# Varying a nanobody against a bacterial toxin

A proline in an exposed loop marks the site explored here, on a bacterial toxin. The binder is a nanobody of 125 residues, which reaches the site with its three antigen-binding loops, CDR1, CDR2 and CDR3.

Target sequence: MKSKIIYRFDPEKNTLLINKRGISFEEIISILEATGPIDVISHPNIKKYPKQEMYVIEIDSYIYLVPFVREKNSIFLKTVFPSRKATKKYLSEVIKYV

Starting nanobody: EVQLLESGGGLVQPGGSLRLSCAASGRTSSIYVMGWFRQAPGKGREFVATIGVRYGRTYYGDSVKGRFTISRDNSKNTAYLQMNSLRAEDTAVYYCAAALYPWGPGRSPDEYDYWGQGTQVTVSS

Predicted starting complex, target first:
């Protein structure tokens, strides 16, 4: 069988994300390979990121957005950030805040 | 490898309905998304509808919203396109497509890795 898509990232950014959020690109890739994203959406800042799209993923009942760019045979992951707005949109019917 | 087989095309009067089917075989457990595109003579492939396999999220082209419905039977690895209120401008060859990876939102032909041979839909007065 043909091999999977290759996901790439900046190792220095990965270290920053681990330190800042406790989330690694390796964890994100594991989710993408296991289930795929819930959705793929356009970056809300079209002026600054006009061609950038983002994966919508769930981690521990919260939504994270993963900006990426497509390369020929790979996908480059730019960063990961949580989104309260996306959590409300994608998970609000299931999640109750105390 | 994935093979896609479309069926259900034909000749129909304006205002009529057709249901297209796309049966997938081969590496079907790896399919991330399936979609329908159409091509009229002398034009490029136009996005019609897309459906995600795991979560069932759907998106439609502006020209077909409210008239067409995409669905999928995961147990049969088959996508369906229910086409209602058909118009002459819906006349085209309809292609089923599938992708194994989330290349994008599923609205562009370059995001799909596998294509069927197409089925003709003709809407004539």
């Amino acid at each position: 069988m043909k091999s999977k898509i290759i996901y790439r990232f900046d190792p220095e950014k990965n270290t920053l994300l681990i330190n800042k959020r406790g989330i690694s690109f390796e964890e994100i890739i594991s989710i993408l390979e296991a289930t795929g994203p819930i959705d793929v959406i356009s970056h809300p800042n079209i002026k600054k990121y006009p061609k950038q799209e983002m994966y919508v993923i769930e981690i521990d009942s919260y939504i994270y957005l993963v900006p990426f760019v497509r390369e020929k045979n790979s996908i480059f992951l730019k960063t990961v950030f949580p989104s309260r707005k996306a959590t409300k949109k994608y998970l609000s019917e299931v999640i109750k805040y105390v | 490898e994935v093979q896609l087989l479309e069926s259900g095309g034909g000749l129909v009067q304006p205002g009529g309905s057709l249901r297209l089917s796309c049966a997938a075989s081969g590496r079907t457990s790896s399919i991330y998304v399936m979609g329908w595109f159409r091509q009229a003579p002398g034009k490029g492939r136009e996005f019609v509808a897309t459906i995600g396999v795991r979560y069932g999220r759907t998106y439609y082209g502006d020209s077909v919203k409210g008239r067409f419905t995409i669905s999928r039977d995961n147990s049969k690895n088959t996508a369906y396109l229910q086409m209602n209120s058909l118009r002459a401008e819906d006349t085209a060859v309809y292609y089923c497509a599938a992708a194994l990876y989330p290349w994008g939102p599923g609205r562009s032909p370059d995001e799909y890795d596998y294509w069927g041979q197409g089925t003709q839909v003709t809407v004539s007065s």

Numbering runs sequentially along each chain, not by an antibody scheme. Every structure and outcome here comes from computation, with nothing measured at the bench. Each variant is made from the best design so far and compared with it. Both chains have a Y55, so watch which is meant.

## 1. Y55->R

In the Y55->R variant, predicted recognition of the target is far poorer than in the starting design. The binder's Y55, in CDR2, lies against the target's P37 and I38. With arginine, the complex cannot be modelled reliably. A flexible, charged side chain is probably a poor substitute for a flat ring on this nonpolar patch. Tyrosine stays.

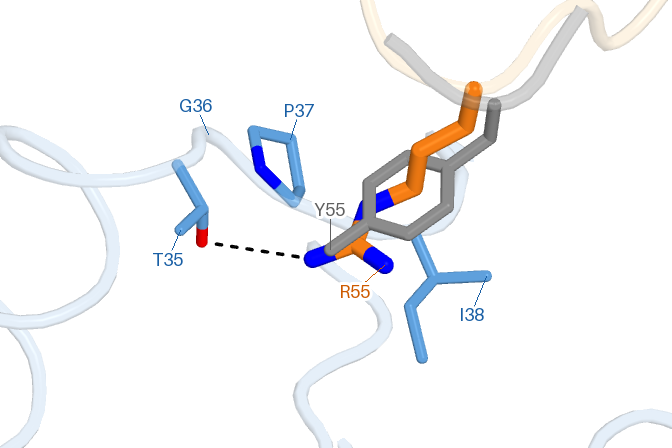
Y55->R near target T35, G36, P37 and I38, with the old side chain gray, the new one orange and the target's residues blue. The close-ups each come from a single predicted structure, whose polar contacts are dashed; only those that persist from model to model count as bonds in the text.

## 2. P102->Q

When P102->Q is applied, binding should weaken sharply. This CDR3 proline rests on the target's P37 and Y55 and makes a backbone hydrogen bond to the latter. The glutamine variant has no dependable pose. Proline restricts the backbone, so it may hold the loop in the shape these contacts need. It is retained.

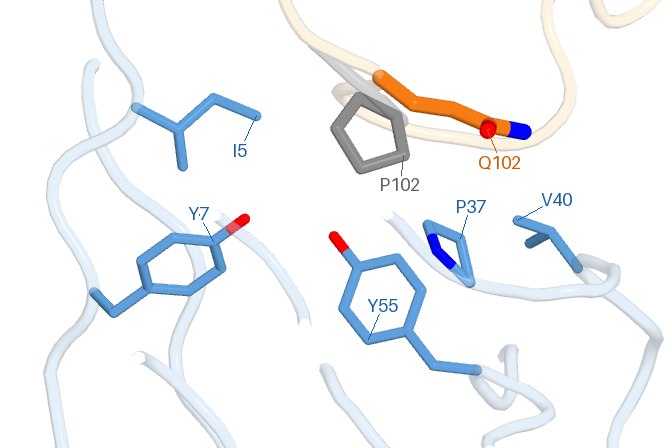
P102->Q with target I5, Y7, P37, V40 and Y55.

## 3. P105->Y

Under P105->Y, the predicted affinity moves downward. The binder's P105, further along CDR3, touches the target's V40 and E53. With tyrosine, the binder's placement becomes uncertain. A broad, rigid ring may fit badly here, although no contacts are available to confirm that. The starting design stands.

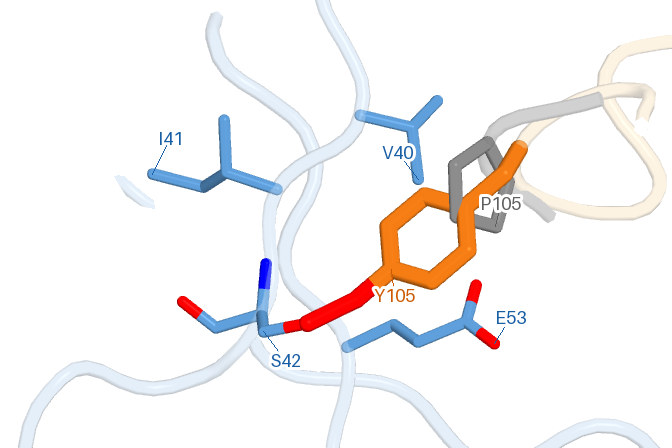
P105->Y beside target V40, I41, S42 and E53.

## 4. Y101->M

Following Y101->M, the binder is expected to hold the target less tightly. Y101 in CDR3 leans on the target's I5. Methionine would ordinarily suit an isoleucine neighbour, yet it yields no trustworthy pose. The tyrosine may matter for the loop's shape as well as for its contact, and it is kept.

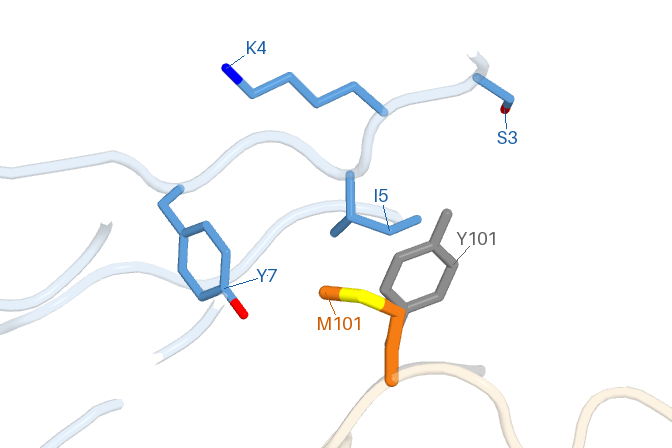
Y101->M near target S3, K4, I5 and Y7.

## 5. R54->N

In the R54->N variant, predicted recognition improves. The arginine in CDR2 only rests against the target's T35, in a helix. Asparagine keeps that contact and adds a hydrogen bond to the T35 backbone, while the binder's Y55 gains its own hydrogen bond to T35. A short, neutral amide seems well matched to this spot. N54 is carried forward.

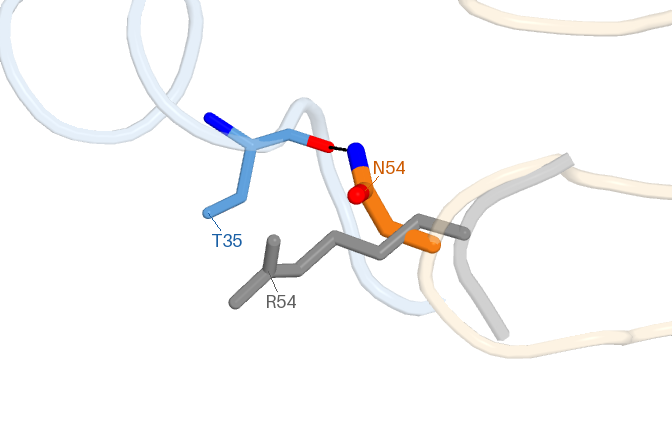
R54->N next to target T35.

## 6. Y55->H

When Y55->H is applied, binding should weaken greatly. The binder's tyrosine now lies across the target's T35, P37 and I38 and hydrogen-bonds to T35. Histidine reaches only I38, with a hydrogen bond to its backbone.

Elsewhere, binder Y101 and P102 pick up target S3 and I5, but Y32 leaves target G36, N54 loses its packing on T35, and D110 loses its backbone hydrogen bond to target R70. The smaller, more polar ring apparently cannot cover the same surface, so tyrosine remains.

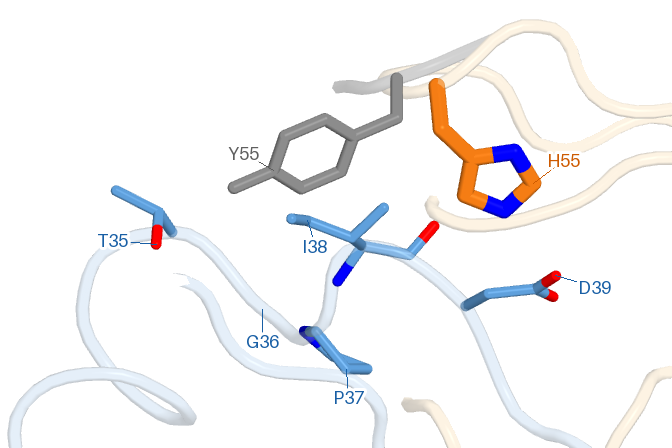
Y55->H with target T35, G36, P37, I38 and D39.

## 7. Y101->W

Under Y101->W, the computed affinity falls. In the best design so far, Y101 has no consistent contact with the target. Tryptophan reaches the target's I5, but the binder's W103 loses touch with target N73. The larger ring may gain its contact at a neighbour's expense. The mutation is dropped.

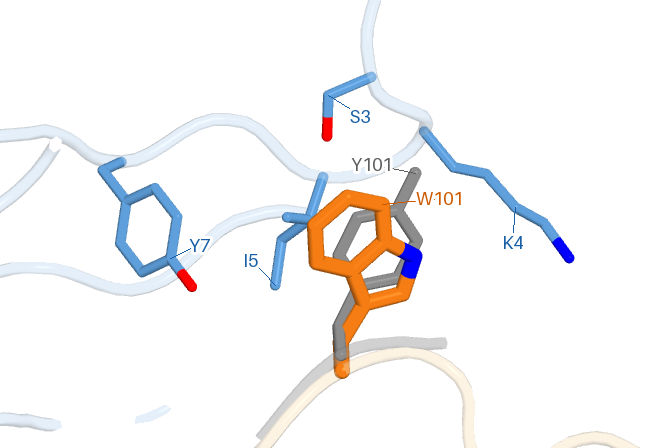
Y101->W near target S3, K4, I5 and Y7.

## 8. Y32->R + N54->I

Following Y32->R + N54->I, the binder is predicted to bind much less tightly. Y32 in CDR1 normally covers the target's G36 and P37, while N54 hydrogen-bonds to the T35 backbone. The variant cannot be placed with confidence. Arginine removes an aromatic face and isoleucine has no side-chain hydrogen-bond donor, so either could be responsible. Neither is kept.

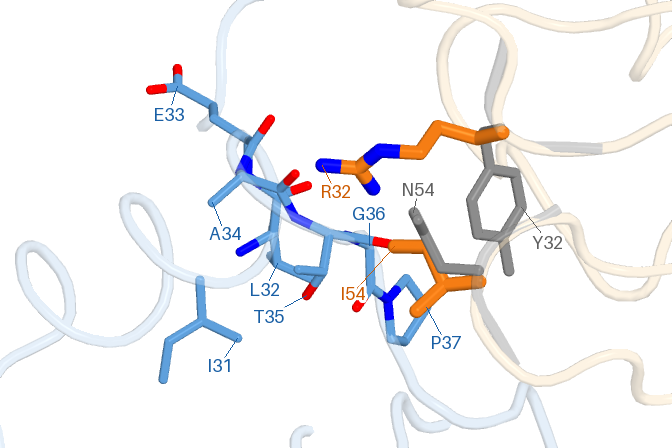
Y32->R + N54->I laid onto the earlier design's pose, with the target stretch from I31 to P37.

## 9. Y101->D + P105->D

In the Y101->D + P105->D variant, modelled recognition is poorer. D101 touches the target's I5, where tyrosine has no steady partner. D105 keeps proline's contacts with V40 and E53, adds I41, and hydrogen-bonds to S42 and, through the backbone, to E53. It also brings a negative charge close to that glutamate.

The binder shifts. Its Y55, R57 and Y59 find new contacts with target Y90, V40 and S42, respectively, while Y32 leaves G36 and N54 leaves T35. Charge repulsion may contribute, but the two mutations cannot be separated, and both are discarded.

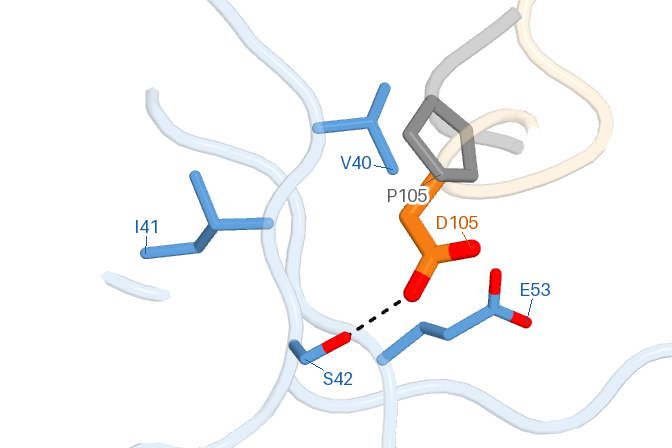
P105->D beside target V40, I41, S42 and E53.

## 10. P105->K

When P105->K is applied, binding should strengthen considerably. Lysine preserves proline's contacts with the target's V40 and E53 and adds a hydrogen bond to S42. Its slender hydrocarbon stem can lie along the strands while its tip reaches polar groups. The positive charge plausibly suits the nearby E53 too, although no salt bridge is seen. K105 joins N54 in the best design so far.

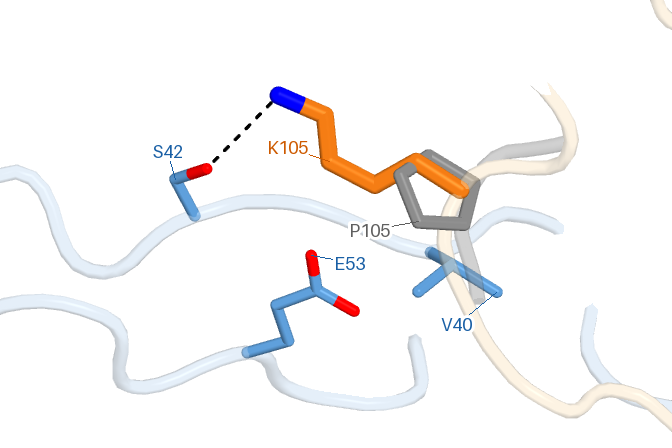
P105->K with target V40, S42 and E53.

## 11. N54->E + Y101->I

Under N54->E + Y101->I, the predicted affinity declines. Y101 now touches the target's I6, and isoleucine does likewise. Glutamate still meets T35 but lacks asparagine's hydrogen bond to its backbone, and the binder's Y55 loses its hold on T35 as well. The visible losses cluster around position 54, though isoleucine may share the cost. Both mutations are set aside.

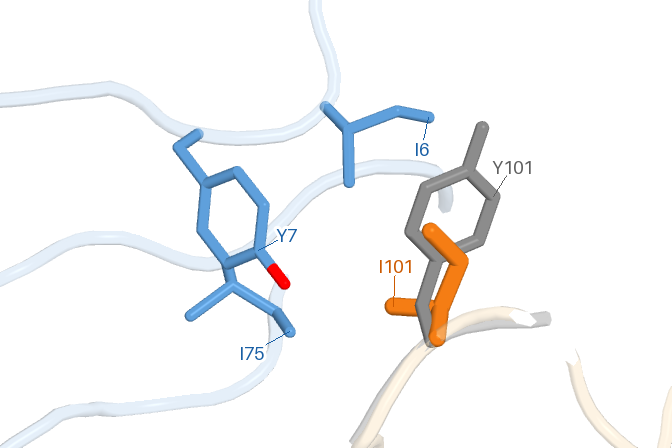
Y101->I near target I6, Y7 and I75.

## 12. N54->D

Following N54->D, the binder is expected to bind far less tightly. Aspartate only grazes the target's T35, and the hydrogen bond to its backbone disappears. The binder's Y55 also loses T35, and R57 loses its packing against target D39.

Aspartate is almost the same shape as asparagine, which makes the comparison instructive. It is charged and cannot donate a hydrogen bond to a backbone carbonyl, so the amide is probably what matters. N54 stays.

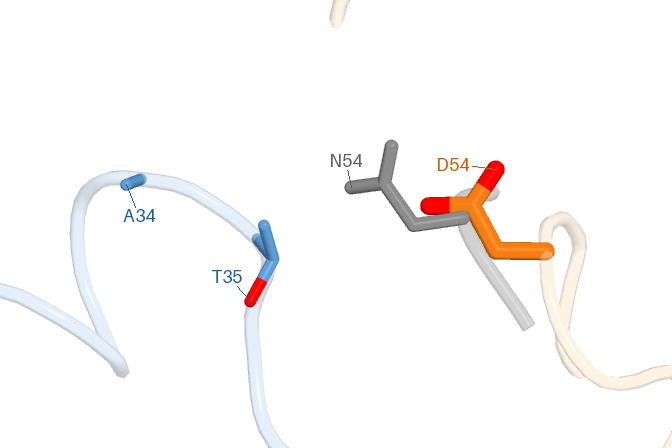
N54->D next to target A34 and T35.

## 13. W103->Y + K105->L

In the W103->Y + K105->L variant, predicted recognition is poorer. W103 in CDR3 spreads across the target's I6, R70, N73, S74 and I75, whereas tyrosine meets only I5 and R70. Leucine keeps V40 and E53 and adds I41, but cannot make lysine's hydrogen bond to S42.

Binder Y101 moves from target I6 to K4 and I5, binder E1 touches target M1, and binder Y55 loses its packing on T35. The smaller ring and the missing polar tip are both plausible causes. Neither mutation is adopted.

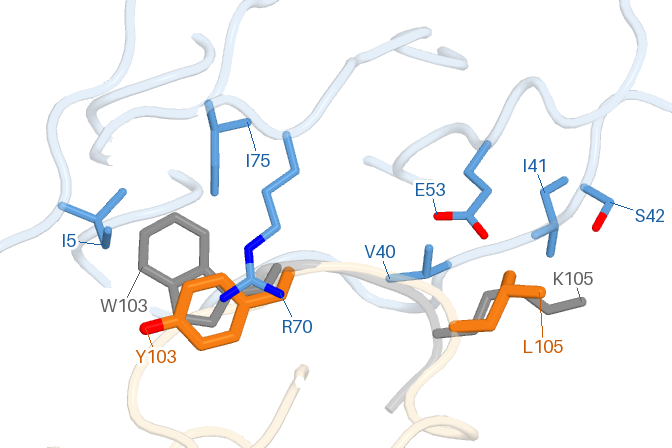
W103->Y + K105->L with target I5, V40, S42, E53, R70 and I75.

## 14. Y32->G

When Y32->G is applied, binding should weaken markedly. Glycine removes the ring that covers the target's G36 and P37, and no reliable pose remains. It may also loosen CDR1. With no second mutation involved, this variant points to a need for the Y32 side chain, which is retained.

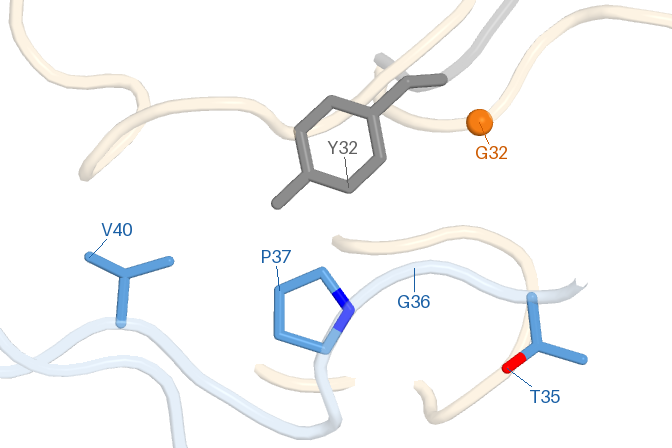
Y32->G near target T35, G36, P37 and V40.

## 15. G52->S + S108->E

Under G52->S + S108->E, the computed affinity moves upward. Neither position 52 in CDR2 nor position 108 in CDR3 contacts the target consistently, before or after, and the binder's Y55 even loses its hydrogen bond to target T35. The contacts do not explain the gain. An effect on loop shape or overall charge is possible, but neither mutation can be credited alone. Both are carried forward.

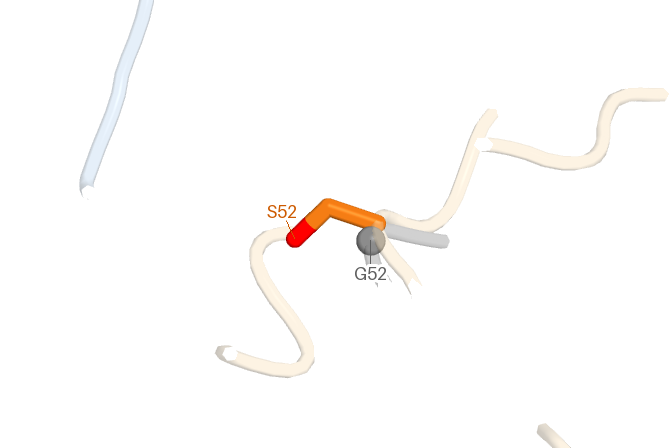
G52->S, with no target residue close enough to be drawn.

## 16. K105->P

Following K105->P, the binder is predicted to bind much less tightly. The original proline still touches the target's V40 and E53, but lysine's hydrogen bond to S42 and its backbone hydrogen bond to E53 both vanish. Proline has neither a polar tip nor a backbone NH. This reversal supports the value of lysine even with S52 and E108 present, and K105 stays.

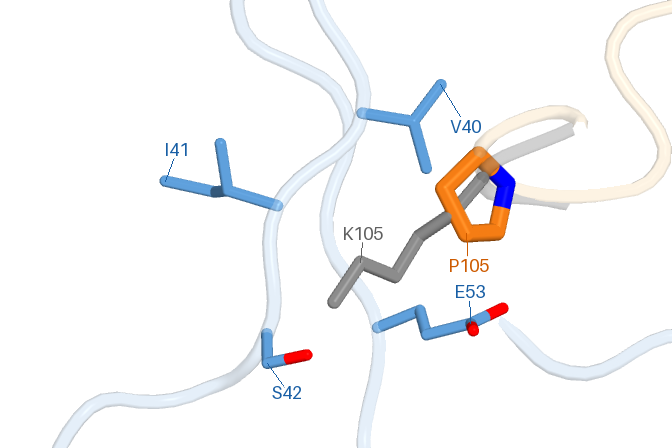
K105->P beside target V40, I41, S42 and E53.

## 17. R57->S

In the R57->S variant, modelled recognition is far poorer. R57 in CDR2 lies against the target's D39 and Y90 and forms a salt bridge with D39. Serine manages only a hydrogen bond to D39.

The binder slides: its N54 trades T35 for the P37 backbone, and its Y55 leaves P37 while gaining D39 and K89. Arginine's reach and charge seem to fix the position of the whole loop, and it is kept.

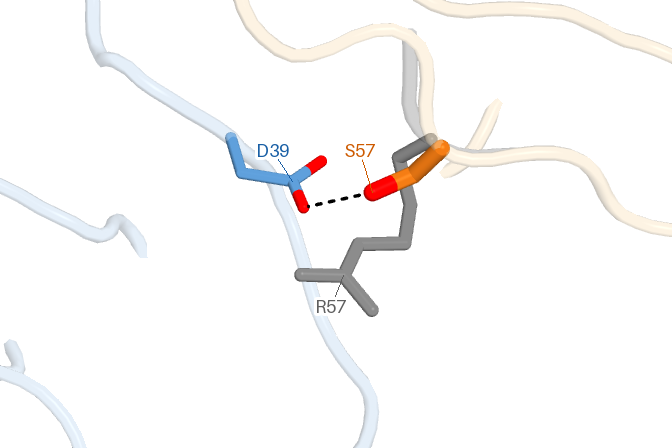
R57->S at target D39, with the old binder laid onto the new pose.

## 18. Y55->L

When Y55->L is applied, binding should weaken sharply. Leucine keeps the binder's contact with target I38 but loses P37, as histidine does. Nonpolar character alone therefore seems insufficient, and a broad ring that spans both residues is the likely requirement. Tyrosine remains.

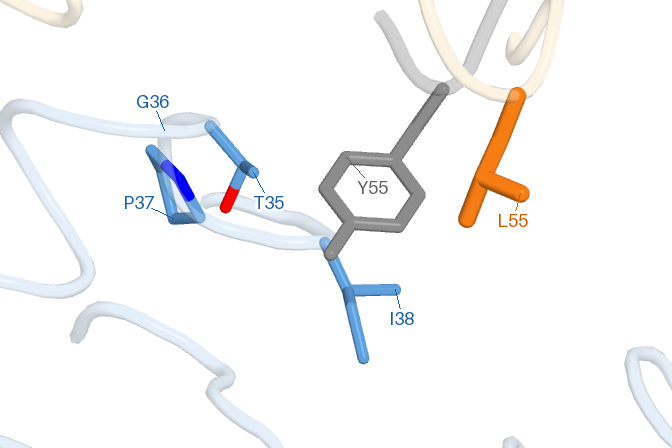
Y55->L with target T35, G36, P37 and I38.

## What this target wants from a binder

The best design overall is variant 15, which carries G52->S + R54->N + P105->K + S108->E. It has a confidently modelled interface and is predicted to bind far better than the starting nanobody.

Final sequence: EVQLLESGGGLVQPGGSLRLSCAASGRTSSIYVMGWFRQAPGKGREFVATISVNYGRTYYGDSVKGRFTISRDNSKNTAYLQMNSLRAEDTAVYYCAAALYPWGKGREPDEYDYWGQGTQVTVSS

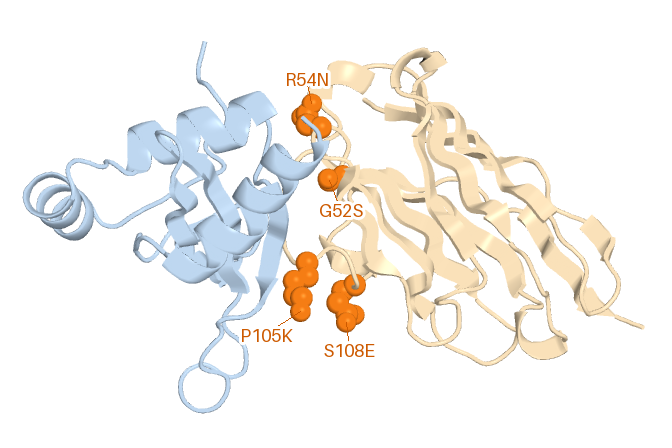
The whole final complex, with the target pale blue, the binder pale orange and the side chains that differ from the start as orange spheres.

The predictions favor surrounding the target's P37 with rings: tyrosines at binder positions 32 and 55, and proline at 102. On one side, target T35 suits a short, neutral hydrogen-bond donor, N54. On the other, target D39 suits a long, positive partner, R57, accompanied by a hydrogen bond from binder Y59, which is never varied.

In CDR3, they favor lysine at 105, lying on target V40 and E53 and hydrogen-bonding to S42. Binder W103 covers the patch around target R70 and I75, and D110 makes a backbone hydrogen bond to R70, although neither is tested alone. Tyrosine is preferred at 101 despite its variable contacts. S52 and E108 are favored as a pair, for reasons the contacts leave open.

The predictions argue against replacing the rings around P37, putting an acid at 54, shortening R57, or placing proline or tyrosine at 105. An acid facing target E53 is also suspect, though it is tried only in combination. Finally, a new contact is no guarantee of better predicted binding, since several variants gain one while loosening the binder's hold elsewhere.